Client: The target is an HMA domain-containing protein from Spiroplasma, possibly just one domain of it: MNKEIRIYIDALDCASCAVTIDKTMQRLNIQDYNVLIPLKEVQISFDEQIVSEKNILGKLKKAGYKGEIIND

My starting antibody Fv is: VH: QVQLQQPGAELVKPGASVKMSCKASGYTFTNYAMTWVKQRPGQGLEWIGDIYIREDVINYNEKFKSKATLTVDTSSSTAYMQLRSLTSEDSAVYYCARRPYSIFISDGDEYYWGQGTSVTVSS VL: DIVLTQSPVSLAVSLGQRATISCRASESDEYISSPSFYWYQQKPGQAPKLLIYRASNLASGIPARFSGSGSRTDFTLTIHPVEADDVATYYCQQTLYNPPTFGGGTKLEIK

Structure prediction before any mutation:
């Protein structure tokens, strides 16, 4: 089933950042996400059987956007 | 039913300030951003800024940072915009709009707009 | 700022025909993801009304003769068949880049 995560990314502060994150989501075949520059946050809904939370965080880190999961 | 109630018109003098309200009902006020948009007669739409109410984050268009102040009162589910140092360039219709930003809220991904407040700055 | 250029600025379409409105982002190296793109209809004296969200999804209560498509830098609103009630100005919007920006508008008339 789909898992929902919010990732805080301190480096998320520009328009080109959002393009890079969008391309990273496309490479992971993730379609349900939102990039919120004013909050420095990426919201992601994904199927854990197809992609893991670790894979998502790892690919973002490789793209220069190390993030941390936000827990409410 | 989602509603955003705005006063219909304000007639003000140059140099004065005006504070207009946007009273929300029919939804959870803190689950959405409140956005403010300017439309001059016969012109397009300009984004002024928004407030992420839960996060208490305000994001202004640089063009409007010295002109507008956005606030909220969560106890009354009301957003406010104050415009200062009014000139004829500020004569416009000002809309508030509920803007979705969370993909996890089941109440929809849709903007809802108030009817607008028409501000006329006359000498 | 990302400039959204709508074309045409105005168009006249016969009842029952197809209207096509395009919206293009100004920067060739930037693009707008589908979740951040919207279309609005505005009639004189009224607030904008949401037609399409996330580039291609119909807003609640909007007839299926409205459709949105496109990705990256080029987005299209299609109205088919055009009805008399469709006389209005149409705006595109992007919300990915700060500040959010609107297109300049396209006025649709019945000829």
């Amino acid at each position: 089933m789909n898992k929902e995560i919010r990732i805080y990314i301190d480096a998320l502060d520009c328009a080109s950042c959002a393009v890079t994150i969008d391309k990273t989501m496309q490479r992971l075949n993730i379609q349900d996400y939102n990039v919120l520059i004013p909050l420095k946050e990426v919201q992601i809904s994904f199927d854990e059987q197809i992609v893991s939370e670790k894979n998502i965080l790892g690919k973002l880190k490789k793209a220069g956007y190390k993030g941390e999961i936000i827990n409410d | 039913q989602v509603q955003l109630q705005q006063p219909g018109a304000e007639l003000v003098k140059p140099g004065a300030s005006v504070k207009m309200s946007c009273k929300a009902s029919g939804y959870t006020f803190t689950n959405y951003a409140m956005t403010w948009v300017k439309q001059r007669p016969g012109q397009g739409l300009e984004w002024i800024g928004d407030i992420y109410i839960r996060e208490d984050v305000i994001n202004y268009n640089e063009k409007f940072k010295s002109k507008a102040t956005l606030t909220v009162d969560t106890s009354s589910s009301t957003a406010y915009m104050q415009l200062r140092s009014l000139t004829s360039e500020d004569s416009a219709v000002y809309y508030c709009a509920r803007r979705p930003y969370s993909i996890f809220i089941s109440d929809g991904d849709e903007y809802y707009w108030g009817q607008g407040t028409s501000v006329t700055v006359s000498s | 700022d990302i400039v959204l250029t709508q074309s045409p600025v105005s168009l006249a379409v016969s009842l029952g025909q197809r209207a096509t409105i395009s919206c293009r982002a100004s920067e060739s190296d930037e693009y707008i993801s589908s979740p951040s793109f919207y279309w609005y209809q505005q009639k004189p004296g009224q607030a904008p009304k949401l037609l399409i969200y996330r580039a291609s999804n119909l807003a609640s209560g909007i007839p299926a003769r409205f459709s949105g498509s496109g990705s990256r830098t080029d987005f299209t609103l299609t109205i088919h068949p055009v009805e008399a009630d469709d006389v209005a100005t149409y705006y595109c919007q992007q919300t990915l880049y700060n500040p959010p920006t609107f297109g300049g508008g396209t006025k649709l008339e019945i000829k």

Where does it sit?

Consultant: Across helical residues including Ala15, Val19, Asp22, Pro38 and Leu39, and strand residues Glu4 to Arg6, Asp32 to Leu36 and Gln43 to Ser45. Target residues have no prefix; H: and L: mark the heavy and light chains, each numbered sequentially. All structures and outcomes here are computed, not measured. Each round is compared with the template, the best design so far.

Client: H:Tyr52 rests against Pro38 and Leu39, while L:Ser36 has no stable contact. Is H:Tyr52→Trp with L:Ser36→Thr favourable?

Consultant: No, it is predicted to be very unfavourable. No reliable binding arrangement emerges, and this pair alone cannot show which substitution is responsible.

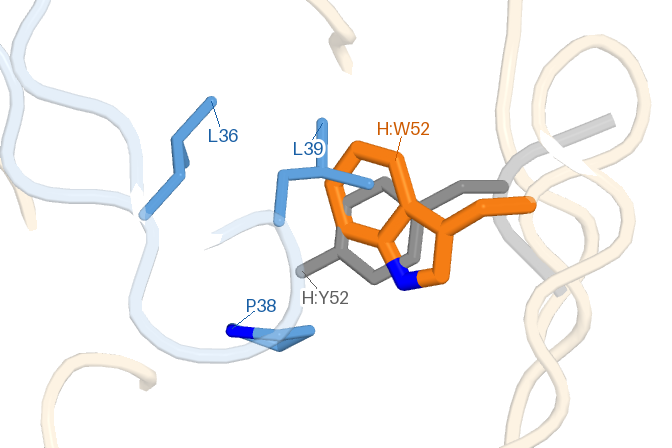
H:Tyr52→Trp near Leu36, Pro38 and Leu39, with the old side chain gray, the new orange and target residues blue. Only one of the repeated predictions is pictured each time, with dashes for its possible hydrogen bonds; the description keeps to bonds found in a majority of the models.

Client: L:Pro35 grazes Tyr33. Is L:Pro35→Lys worse than the template?

Consultant: No, it is predicted to bind better, and becomes the template. The lysine lies against Tyr33 and hydrogen-bonds to the Gln31 backbone, probably reaching where proline's short ring cannot.

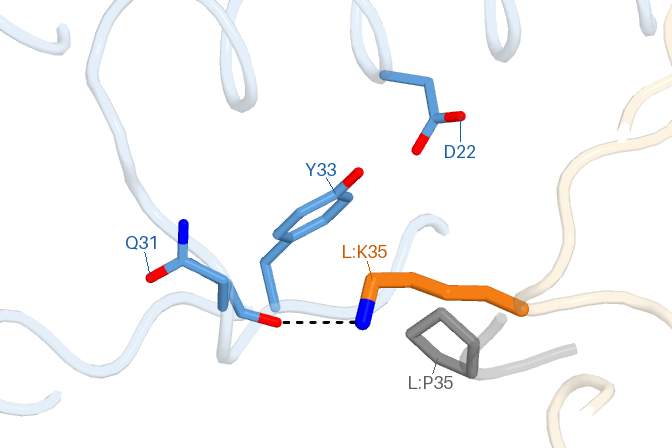
L:Pro35→Lys with Asp22, Gln31 and Tyr33.

Client: H:Tyr52, H:Glu55 and H:Val57 surround Leu39; H:Phe104 covers Glu4, Ile5, Arg6, Gln43 and Ile44. How do H:Tyr52→Trp, H:Glu55→Asp, H:Val57→Thr and H:Phe104→Trp together compare?

Consultant: Predicted affinity falls far short of the template, and the placement becomes uncertain. Two contact patches change at once, so the cause is unresolved.

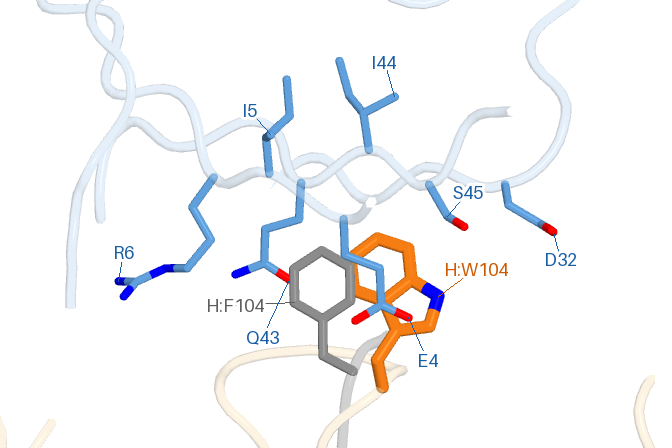
H:Phe104→Trp with Glu4, Arg6, Gln43 and Ile44.

Client: Is H:Phe104→Ser, removing that ring from the strands, a help, a hindrance or neither?

Consultant: A predicted hindrance. Serine only brushes Glu4, and H:Ile103 gains Glu4 but loses Ile44. Serine seems too small to cover this surface.

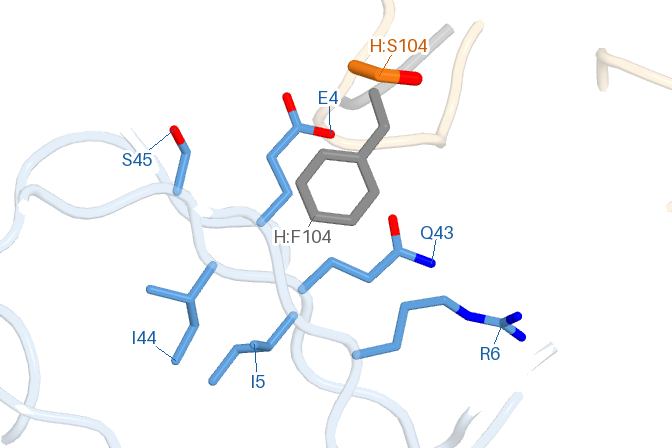
H:Phe104→Ser with Glu4, Ile5, Arg6 and Ile44.

Client: H:Ser102 skims Gln43. H:Ile103 contacts Asp32, Tyr33, Gln43 and Ile44, with a backbone hydrogen bond to Gln43. Is H:Ser102→Phe with H:Ile103→Pro favourable?

Consultant: No, the prediction is unfavourable. The binder shifts, H:Phe102 takes over Glu4 and Ile5 from H:Phe104, and the backbone bonds to Gln43 and Asn34 disappear. Proline lacks an amide hydrogen, which may contribute.

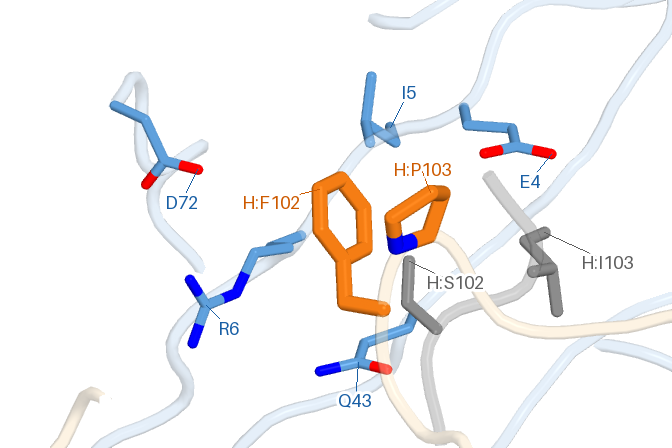
H:Ile103→Pro and H:Ser102→Phe near Glu4, Arg6 and Gln43, with the old binder overlaid on the new pose.

Client: L:Tyr31 touches Val19 and hydrogen-bonds to Asp22. Is L:Tyr31→Lys worse?

Consultant: Yes, much worse in the predictions, with no dependable docking. Lysine could pair with Asp22, but probably cannot replace the ring against Val19.

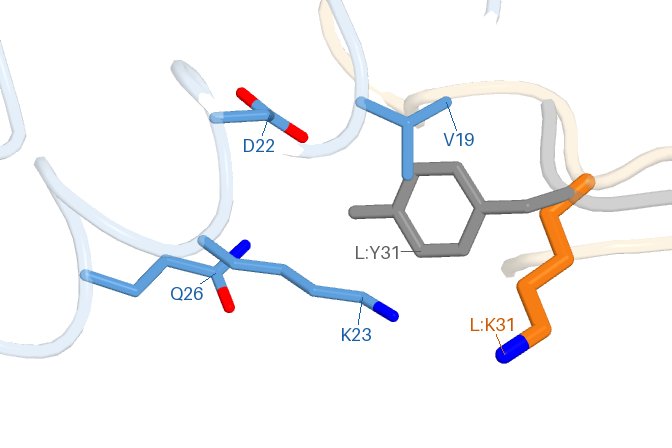
L:Tyr31→Lys overlaid on the earlier pose, near Val19, Asp22 and Lys23.

Client: H:Tyr52 meets Pro38 and Leu39; L:Leu96 lightly touches Ala15, Ala18, Val19 and Ile37. How does H:Tyr52→Asn with L:Leu96→Asp compare?

Consultant: It is expected to fall far short, and its position is unresolved. Both put polar groups against nonpolar surface, so either could be costly.

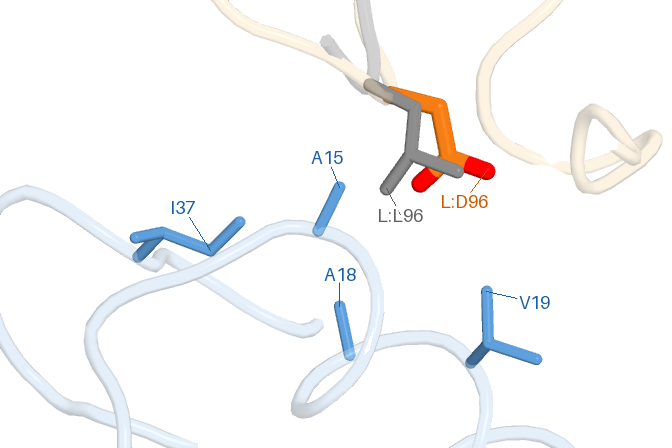
L:Leu96→Asp overlaid on the earlier pose, near Ala15, Ala18, Val19 and Ile37.

Client: What is your verdict on H:Tyr52→Trp alone, at Pro38 and Leu39?

Consultant: A large predicted hindrance. Tryptophan keeps both contacts, but H:Val57 loses Leu39, H:Asn59 loses Pro38, and H:Tyr101's backbone bond moves from Asn34 to Gln43. The larger ring probably displaces its neighbours, which could also explain the earlier variants containing it.

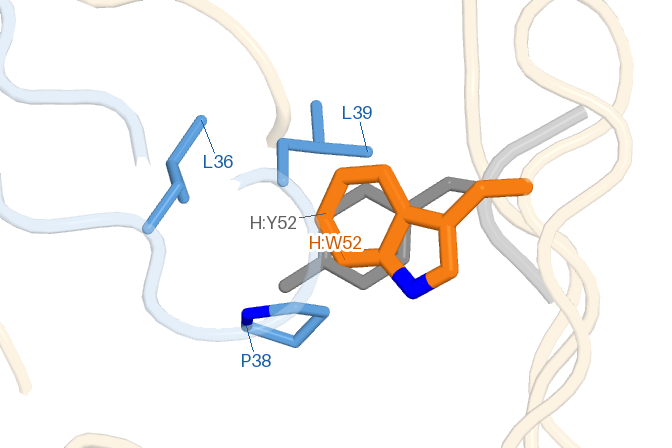
H:Tyr52→Trp with Leu36, Pro38 and Leu39.

Client: Is H:Phe104→His favourable, given phenylalanine's spread over Glu4 to Arg6, Gln43 and Ile44?

Consultant: No, strongly unfavourable by prediction. Histidine hydrogen-bonds to Glu4 but gives up the other four residues. As with serine, broad nonpolar coverage seems to be what is missing.

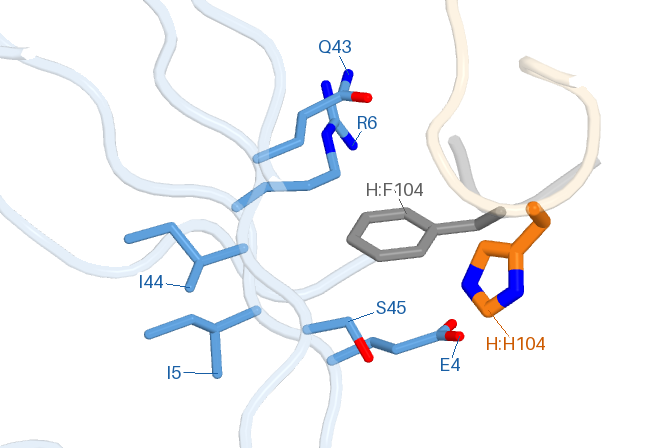
H:Phe104→His with Glu4, Arg6, Gln43 and Ile44.

Client: H:Ser102 just reaches Gln43, and H:Tyr111 has no lasting contact. Is H:Ser102→Tyr with H:Tyr111→Asp worse?

Consultant: Yes, modelled binding is worse. H:Tyr102 leans on Arg6 and hydrogen-bonds to it, while H:Asp111 stays clear of the target. These contacts do not explain the loss.

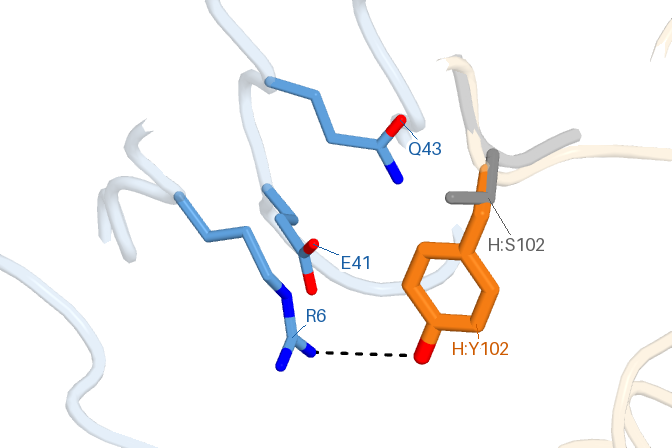
H:Ser102→Tyr with Arg6, Glu41 and Gln43.

Client: H:Asn59 shares Pro38 with H:Tyr52. How does H:Tyr52→Phe with H:Asn59→Leu compare?

Consultant: It falls short in predicted affinity, although both keep their contacts. The missing hydroxyl or leucine's shape might matter; the pair cannot separate them.

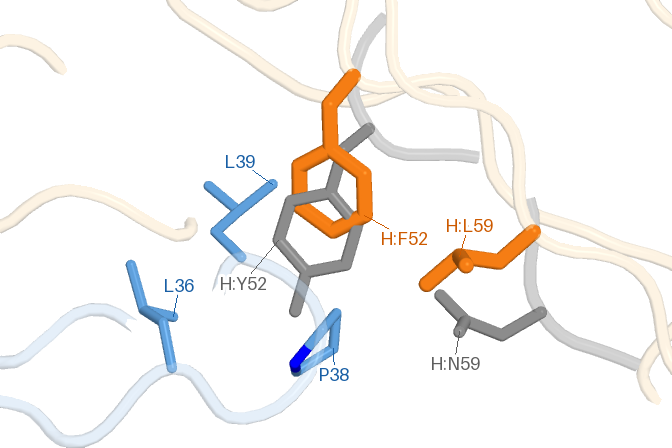
H:Tyr52→Phe and H:Asn59→Leu with Leu36, Pro38 and Leu39.

Client: H:Asn59 sits on Pro38, and L:Leu96 is loosely placed by Ala18 and Val19. Does H:Asn59→Pro with L:Leu96→Phe help or hinder?

Consultant: A predicted help, and both enter the template. Proline retains Pro38, phenylalanine settles against Ala18, Val19 and Asp22, and L:Tyr97 gains Val19. Fuller helix coverage or a stiffer heavy-chain segment could be responsible.

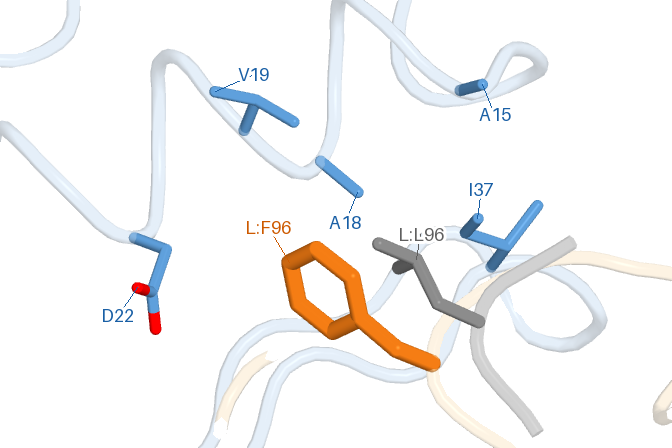
L:Leu96→Phe with Ala18, Val19 and Asp22.

Client: H:Ser102 again skims Gln43, and H:Ile103 spans Asp32, Tyr33, Gln43 and Ile44. Is H:Ser102→Tyr with H:Ile103→Leu favourable?

Consultant: No, it is computed to be unfavourable. Leucine keeps the backbone bond but loses Tyr33, tyrosine makes only glancing contact, and H:Phe104 loses Gln43. New polar contacts elsewhere apparently do not compensate. Bulk at H:102 may disturb the loop, though it is never tested alone.

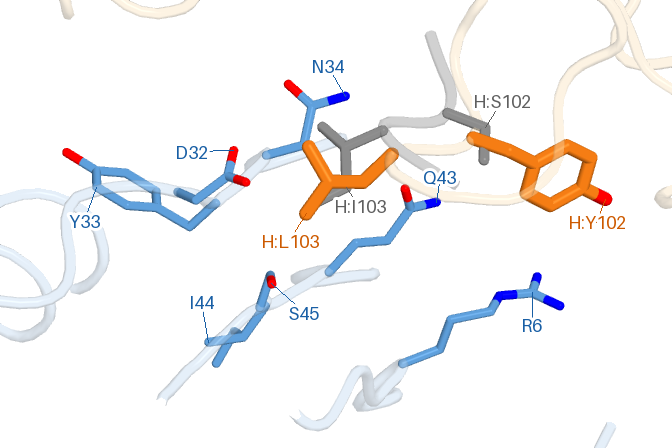
H:Ile103→Leu and H:Ser102→Tyr with Arg6, Tyr33, Gln43 and Ile44.

Client: H:Asp107 makes no regular contact. Is H:Asp107→Ser worse?

Consultant: No, it is predicted to be equivalent, so the template stays. H:Ile103 picks up Asn34, but the serine remains off the target, probably why little changes.

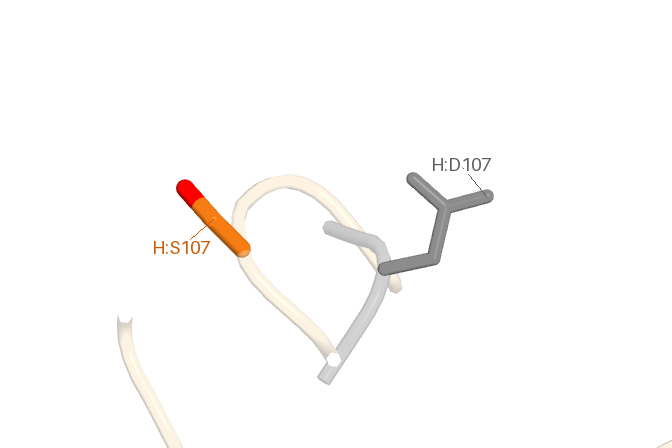
H:Asp107→Ser, with the old binder overlaid on the new pose and no target residue nearby.

Client: H:Glu55 touches Leu39, L:Asn98 brushes Ile37 and Pro38, and H:Arg99 and L:Ser34 lack stable contacts. How do H:Glu55→Tyr, H:Arg99→Gln, L:Ser34→Glu and L:Asn98→Ser together compare?

Consultant: They fall far short in the predictions. H:Tyr55 keeps Leu39 and hydrogen-bonds to Arg6, while L:Ser98 loses contact and L:Phe96 loses Asp22. Three substitutions make the binder more negative, perhaps unwelcome near Asp22 and Asp32, but none is isolated.

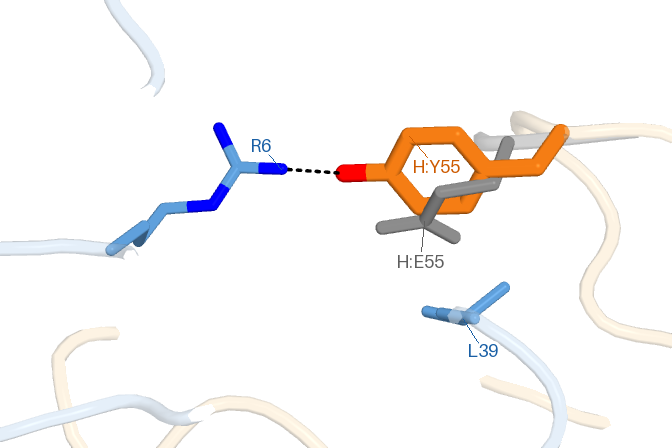
H:Glu55→Tyr with Arg6 and Leu39.

Client: L:Phe96 covers Ala18, Val19 and Asp22; H:Asp107, H:Tyr111 and L:Ser36 have no firm contacts. What is your verdict on H:Asp107→Ser, H:Tyr111→Asp, L:Ser36→Tyr and L:Phe96→Leu?

Consultant: A help to predicted binding, and all four enter the template. L:Tyr36 rests on Asp22 and hydrogen-bonds to it, while L:Tyr31 loses that bond. L:Leu96 touches Ala15, and L:Lys35's bond moves to the Tyr33 backbone. The new tyrosine plausibly contributes, since neither heavy-chain substitution reaches the target, but it cannot take sole credit.

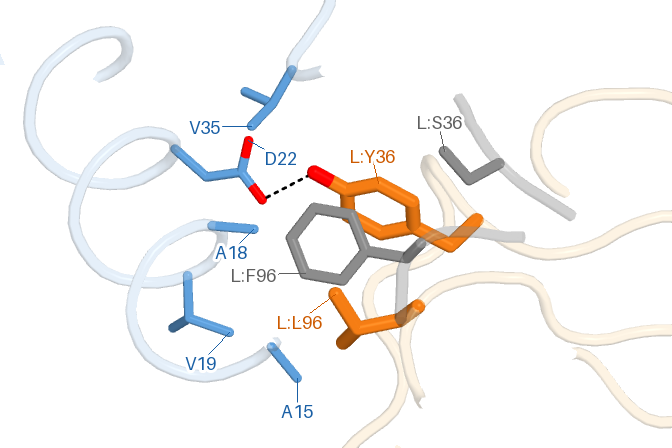
L:Phe96→Leu and L:Ser36→Tyr with Ala15, Val19 and Asp22.

Client: Neither H:Asn31 nor H:Ser107 engages the target. Is H:Asn31→Ser with H:Ser107→Lys favourable?

Consultant: Neutral in the predictions, so the template stays. Both remain out of contact, which probably explains the tolerance.

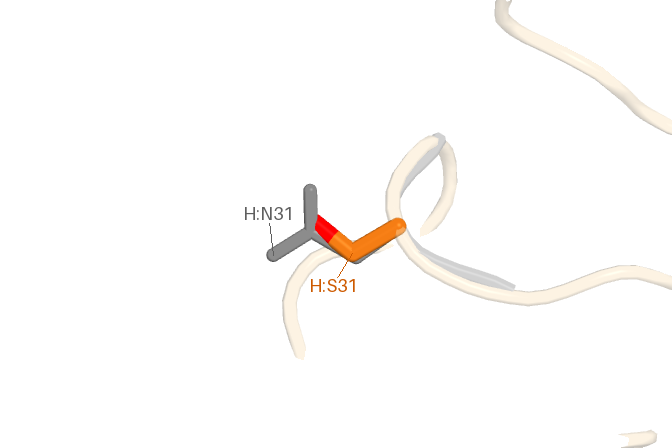
H:Asn31→Ser, with no target residue nearby.

Client: H:Tyr52 holds Pro38 and Leu39; H:Tyr101 lies on Leu36 and Leu39, its backbone bonded to Asn34. Is H:Tyr52→Arg with H:Tyr101→Lys worse?

Consultant: Yes, predicted binding is far worse, with no trustworthy placement. Two flexible, charged side chains probably suit this hydrophobic patch poorly.

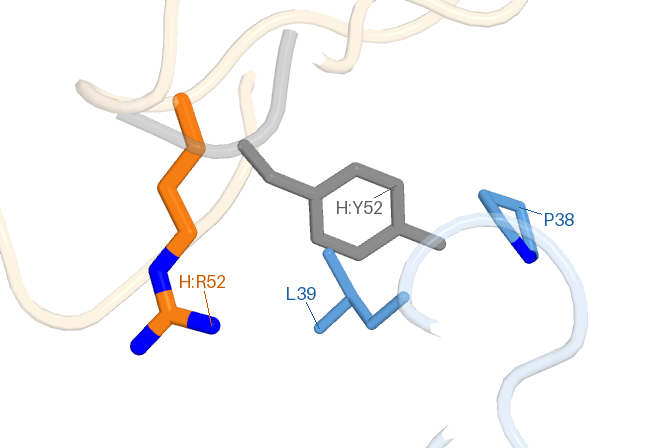
H:Tyr52→Arg overlaid on the earlier pose, near Pro38 and Leu39.

Client: Which design is best overall?

Consultant: The one carrying H:Asn59→Pro, H:Asp107→Ser, H:Tyr111→Asp, L:Pro35→Lys and L:Ser36→Tyr, with L:96 back at leucine. It is predicted to bind far better than the start, with a confidently modelled interface: VH: QVQLQQPGAELVKPGASVKMSCKASGYTFTNYAMTWVKQRPGQGLEWIGDIYIREDVIPYNEKFKSKATLTVDTSSSTAYMQLRSLTSEDSAVYYCARRPYSIFISSGDEDYWGQGTSVTVSS VL: DIVLTQSPVSLAVSLGQRATISCRASESDEYISSKYFYWYQQKPGQAPKLLIYRASNLASGIPARFSGSGSRTDFTLTIHPVEADDVATYYCQQTLYNPPTFGGGTKLEIK

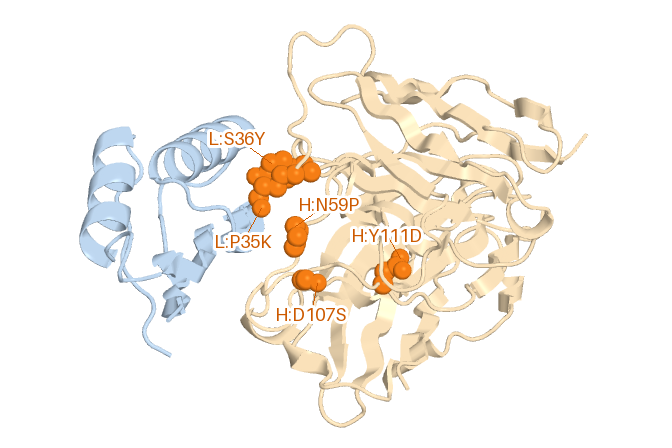
The final complex, with the target pale blue, the binder pale orange and side chains differing from the start as orange spheres.

Client: What does this target want from a binder?

Consultant: The predictions favour close-fitting, mostly nonpolar coverage. Around Leu36, Pro38 and Leu39, that means H:Tyr52 and H:Tyr101, supported by H:Glu55, H:Val57 and H:Pro59. On the strands, it means branched H:Ile103 and aromatic H:Phe104, with backbone bonds from H:101 to Asn34 and H:103 to Gln43.

On the light chain, they favour long L:Lys35 reaching Tyr33, a tyrosine hydrogen-bonding to Asp22, and a nonpolar L:96 against the helix. H:107 appears tolerant.

They disfavour tryptophan at H:52, small or polar residues at H:104, and lysine at L:31. Every variant replacing H:Tyr52 or enlarging H:Ser102 also scores worse, though mostly in combination. An added hydrogen bond is not predicted to make up for lost packing.